Shaping a nanobody against a ribonuclease P protein

An arginine on a helix near the target's C-terminus marks this site, with glutamates and small hydrophobic patches around it. The target is the protein component of ribonuclease P from Opitutae, and the binder is a nanobody. Every structure and binding effect here comes from computation, not measurement.

Target sequence: MRFRACQRLRANKDFAILRRTGKRYPFSGFLGQATVNEGGGRRRLGLRVGRKVGNSVTRNRLKRILRELFRLQQNELPESCDLVVVAHPSLVSMKHKPVEDDFKKLCERIRARTIT

Starting nanobody: QVQLVETGGGLVQAGGSLRLSCAASGNISSIDDMGWYRQAPGKQRELVAAIYRGGGADYADSVQGRFTISRDNAKNAVYLQMNSLTPEDTAVYFCNAGKRRRGKILAFTPYWGQGTQVTVSS

Numbering runs sequentially along each chain, without an antibody scheme. Edits are always in the binder, and each mutant is compared with the template, the best design so far.

Q: CDR3 residue Gly98 has no steady contact, and Leu106 grazes the target's Glu79. What do G98L and L106F do?

A: Computed binding goes up, and this mutant becomes the template. Leu98 packs on the target's Arg111 and Ile115, while Phe106 rests on target Asn75 and hydrogen-bonds through its backbone to Arg43. Added nonpolar surface probably helps, though neither edit is isolated.

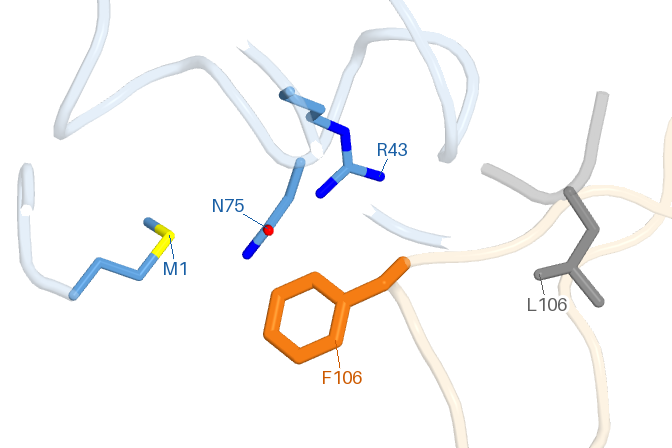
L106F near target Met1, Arg43 and Asn75, with the old side chain gray, the new one orange and target residues blue. Throughout, dashed lines are the polar contacts of just the one model drawn; some don't hold up in repeat predictions, and the text doesn't count them.

Q: Phe108 in CDR3 lies against the target's Arg111. How does F108Q fare?

A: It is strongly disfavored by the calculation, which finds no reliable pose. A flexible amide probably cannot replace a flat ring against arginine.

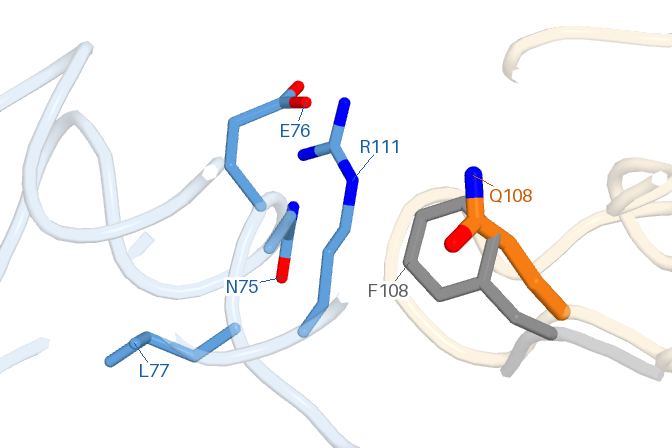
F108Q overlaid on the template pose, near target Asn75, Glu76, Leu77 and Arg111.

Q: In CDR3, Asn96 brushes the target's Ile115 and Phe108 meets its Arg111. What about N96V with F108V?

A: The pair is predicted to be very damaging, leaving the placement uncertain. Losing the ring may be enough, even with a hydrophobic replacement; the effect of Val96 is unknown.

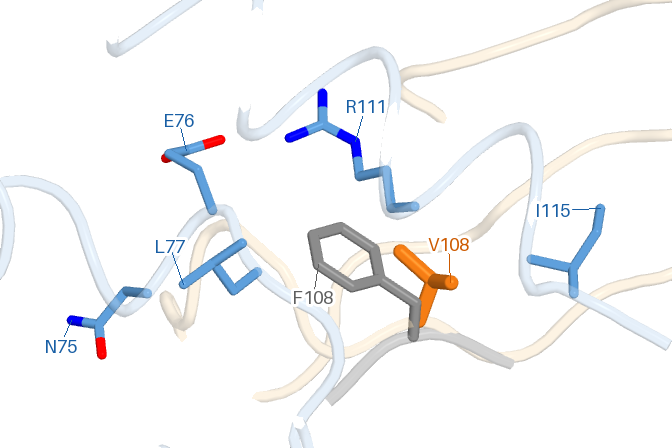
F108V overlaid on the template pose, near target Glu76, Arg111 and Ile115.

Q: Asp33 in CDR1 forms a salt bridge with target Arg111, and Tyr52 in CDR2 packs on target Glu108 and Ala112. What follows from D33W and Y52N?

A: Computed binding drops sharply, and no convincing complex emerges. A charge partner and a packing ring vanish together, so either could be responsible.

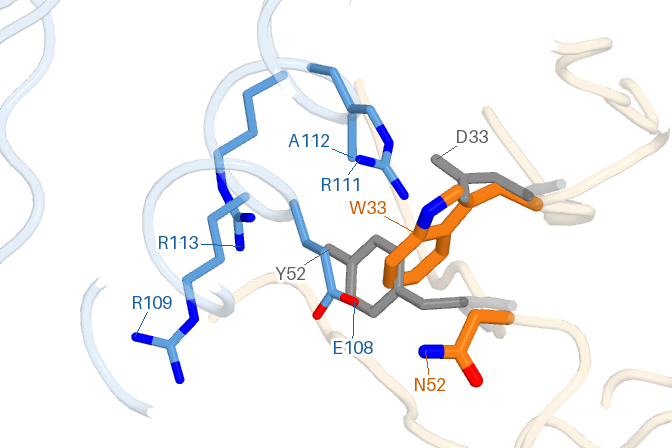
D33W and Y52N overlaid on the template pose, near target Glu108, Arg111 and Ala112.

Q: Tyr52 covers the target's Glu108 and Ala112, while Arg100 in CDR3 pairs with its Glu76. How do Y52V and R100T compare?

A: This mutant is less likely to bind, by the model. It docks differently, with Val52 on target Arg64 and Thr100 just reaching Arg61. The lost ring and salt bridge may have helped hold the original orientation.

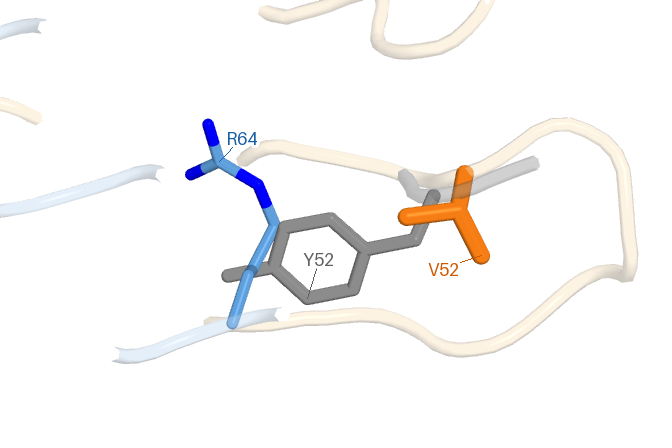
Y52V in the mutant's pose, beside target Arg64.

Q: In CDR2, Asp58 packs on target Arg109 and forms a salt bridge with Arg113, which the binder's Tyr59 grazes. What happens with D58S and Y59M?

A: The calculation disfavors them heavily and settles on no dependable pose. Removing an acid from beside these arginines is a plausible cause, though Met59 may contribute.

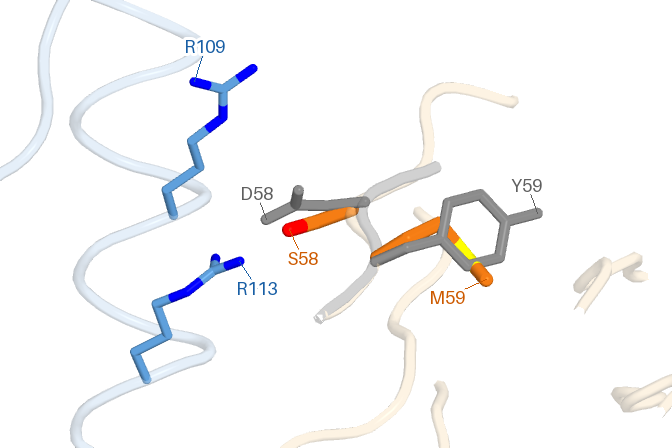
D58S and Y59M overlaid on the template pose, near target Arg109 and Arg113.

Q: Gly54 in CDR2 has no lasting contact. What does G54S do?

A: It is predicted to be advantageous and joins the template. Ser54 only brushes the target's Glu108, and binder Asp58 stops packing on Arg109, so contacts explain little. Serine might steady the loop.

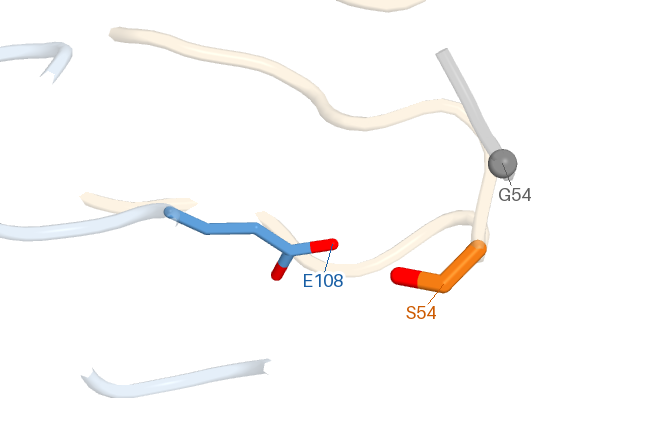
G54S beside target Glu108.

Q: Ser54 grazes target Glu108, and Asp58 pairs with Arg113. In CDR3, Ile105 packs on target Glu79 and bonds through its backbone to Arg43, while Phe108 lies on Glu76 and Arg111. What about S54T, D58Y, I105A and F108Y?

A: Binding is far less likely, by the model, and no pose is trustworthy. The missing acid and the extra hydroxyl at position 108 are both suspects.

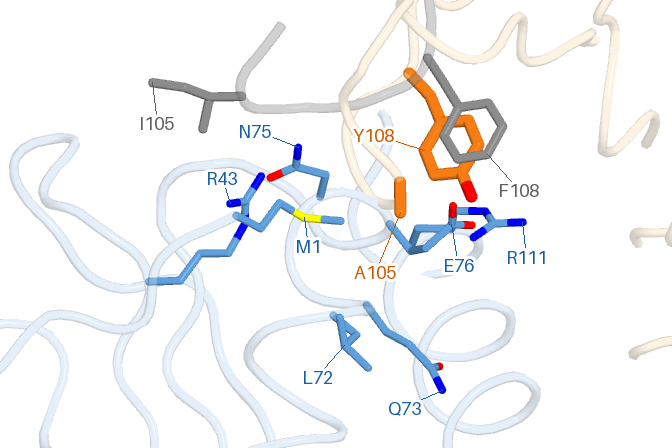
I105A and F108Y overlaid on the template pose, near target Arg43, Glu76 and Arg111.

Q: Ser54 brushes target Glu108, Arg100 pairs with Glu76, and Ile105 meets Arg43 and Glu79. Phe106 now spans target Glu76, Leu77, Pro78, Arg111 and Ile115. How do S54A, R100P, I105S and F106L fare?

A: Computed binding goes down steeply. The nanobody shifts, placing Leu106 among the target's Ile65, Leu91, His96 and Val99. Stripping CDR3 of a salt bridge and bulk probably undermines the original fit.

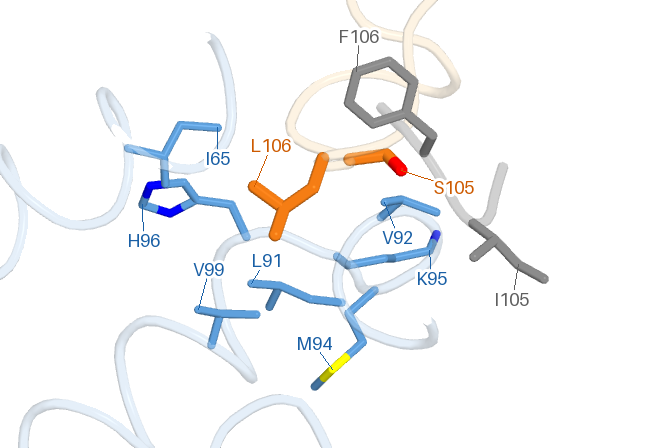
F106L and I105S in the mutant's pose, near target Ile65, Leu91, Met94, His96 and Val99.

Q: Tyr52 sits on target Glu108 and Ala112, and Ala107 in CDR3 packs and shares a backbone hydrogen bond with target Asn75. What comes of Y52F and A107S?

A: They are predicted to be tolerated, with no clear gain, so the template stays. Phe52 keeps the same packing, and Ser107 switches to the target's Glu79, bonding to its backbone. Gained and lost contacts seem to cancel.

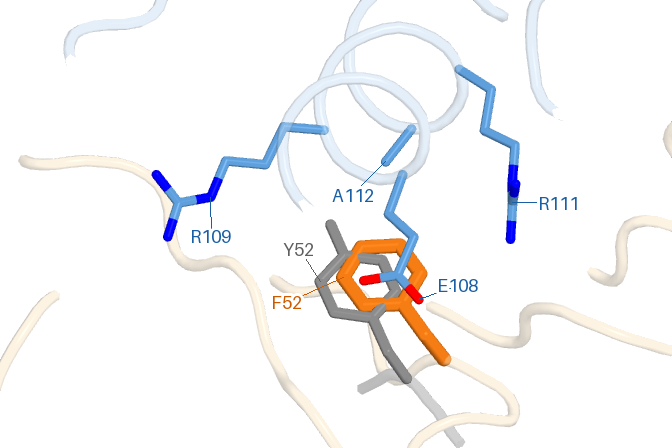
Y52F near target Glu108, Arg109, Arg111 and Ala112.

Q: Asp33 pairs with the target's Arg111, and Tyr52 covers its Glu108 and Ala112. What do D33Y and Y52W do?

A: The predicted damage is severe, with no credible pose. Aromatic character is evidently not enough: the salt bridge is gone, and the larger rings may crowd the helix.

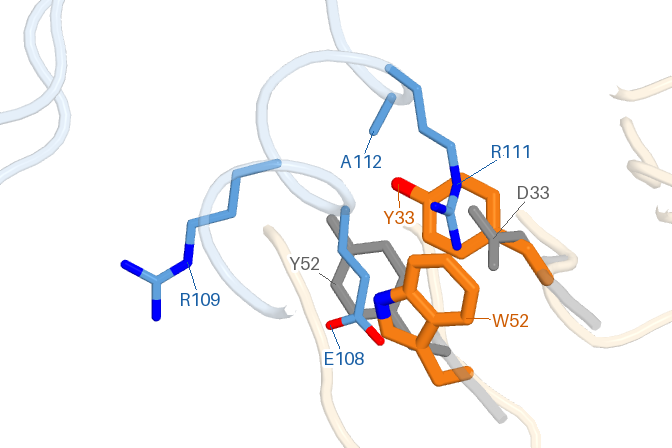
D33Y and Y52W overlaid on the template pose, near target Glu108, Arg111 and Ala112.

Q: With Tyr52 packed on target Glu108 and Ala112, what does Y52F do alone?

A: Computed binding holds about level, and the template is unchanged. Phe52 keeps both partners, suggesting that the hydroxyl is dispensable.

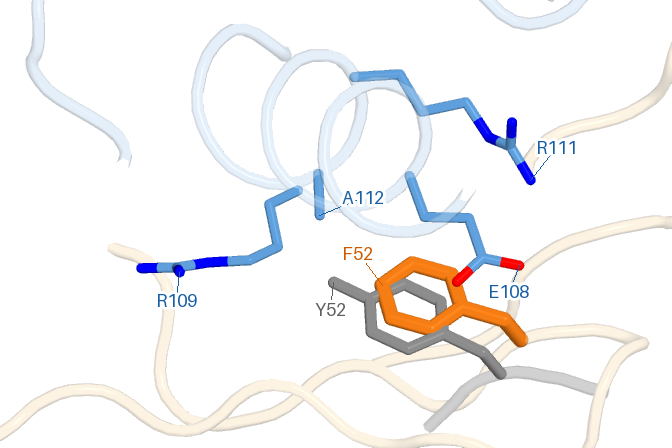
Y52F alone, near target Glu108 and Ala112.

Q: Asp32 in CDR1 and Ala57 in CDR2 lack steady contacts, Tyr52 meets target Glu108 and Ala112, and Ala107 meets Asn75. How do D32H, Y52F, A57K and A107S fare?

A: The calculation favors this mutant, making it the template. His32 grazes target Glu76 and Arg111, Lys57 finds no steady partner, and Phe52 packs as before. Hydrogen bonds link binder Ser54 to Glu108, Ser107 to the Glu79 backbone and Arg100 to the Asn75 backbone. Since Y52F with A107S is neutral, the gain probably needs D32H or A57K, perhaps by removing an acid near target Glu76.

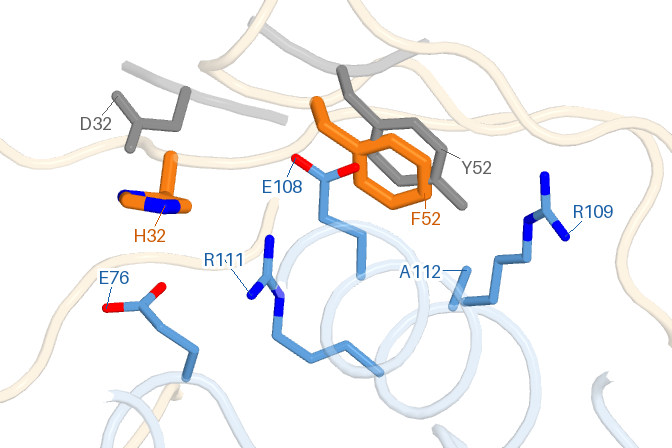
D32H and Y52F near target Glu76, Glu108, Arg111 and Ala112.

Q: Phe52 packs on target Glu108 and Ala112, and Ser54 hydrogen-bonds to that glutamate. What follows from F52Y and S54G?

A: Computed binding goes down. Tyr52 packs similarly, but Gly54 loses the bond. Given the earlier single edits, the missing serine is the likelier cause.

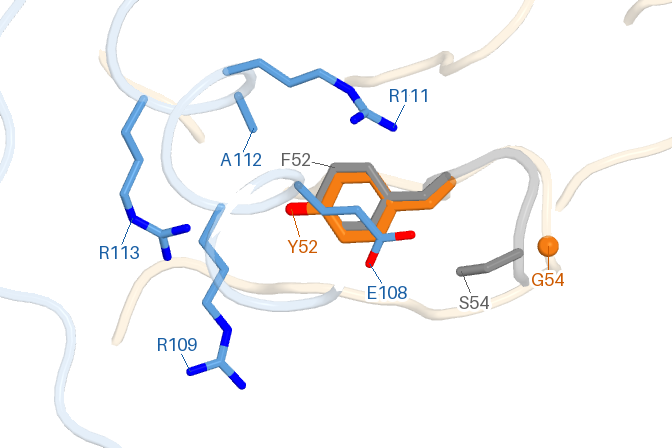
F52Y and S54G near target Glu108, Arg109, Ala112 and Arg113.

Q: Phe52 meets target Glu108 and Ala112, Asp58 meets Arg109 and Arg113, Ile105 meets Glu79, and Phe108 meets Glu76 and Arg111. What about F52L, D58N, I105L and F108Y?

A: Though conservative, the set is strongly disfavored by the calculation and yields no reliable placement. A lost ring, a lost charge or an added hydroxyl could each be to blame.

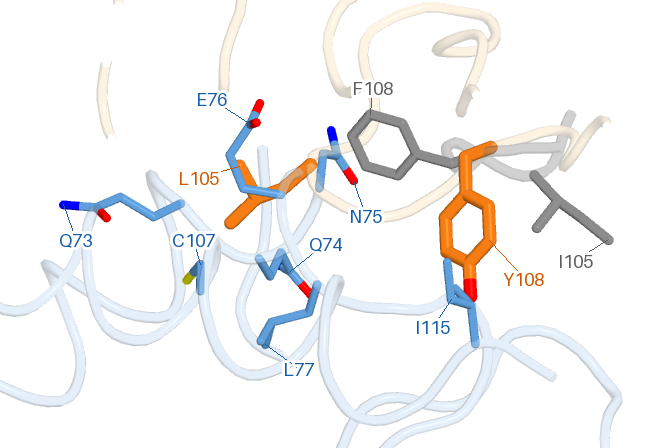
I105L and F108Y overlaid on the template pose, near target Asn75, Glu76, Leu77 and Ile115.

Q: His32 grazes target Glu76 and Arg111, and Lys57 has no steady partner. In CDR3, Arg101 forms a salt bridge with target Glu79, which Ser107 also binds. What do H32S, K57A, R101E and S107P do?

A: The model makes this mutant less likely to bind. Glu101 has no steady contact, and Pro107 moves onto target Asn75. Reversing the charge facing Glu79 plausibly hurts, but the edit is not isolated.

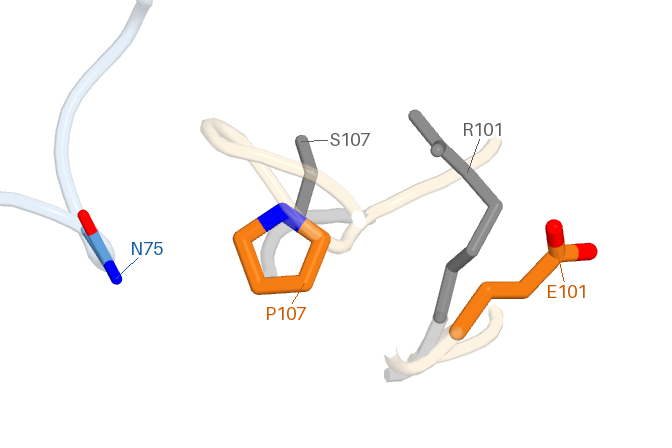
R101E and S107P in the mutant's pose, with target Asn75.

Q: Ile105 rests on the target's Glu79. How does I105P fare?

A: It is predicted to be tolerated, without improving on the template. Pro105 also packs on Glu79, so this contact apparently does not require isoleucine.

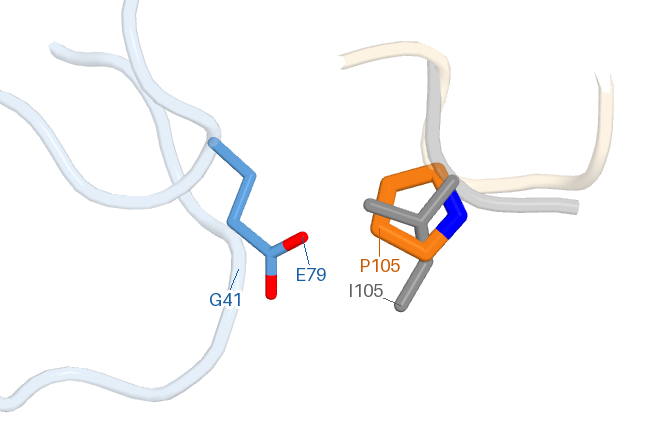
I105P near target Gly41 and Glu79.

The best design carries D32H, Y52F, G54S, A57K, G98L, L106F and A107S, and is far more likely to bind than the start, by the model.

Final nanobody: QVQLVETGGGLVQAGGSLRLSCAASGNISSIHDMGWYRQAPGKQRELVAAIFRSGGKDYADSVQGRFTISRDNAKNAVYLQMNSLTPEDTAVYFCNALKRRRGKIFSFTPYWGQGTQVTVSS

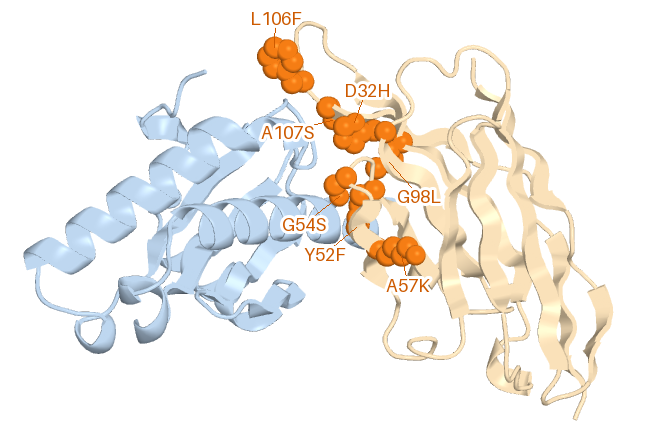
The final complex, with the target pale blue, the binder pale orange and changed side chains as orange spheres.

The predictions favor surrounding target Arg111 with an acid at binder position 33, leucine at 98 and phenylalanine at 108. Along that helix, they favor phenylalanine or tyrosine at 52 over Ala112, serine at 54 beside Glu108, and aspartate at 58 facing Arg113. Binder framework residues Tyr37, Leu47 and Trp112 cover the helix end and tail, though none is varied.

On the target's Asn75 to Glu79 stretch, the favored design offers arginines at 100 and 101 to the glutamates, with phenylalanine at 106 for packing. The predictions argue against replacing Phe108, resizing the ring at 52 or removing the paired charges, although most of that evidence comes from combined edits.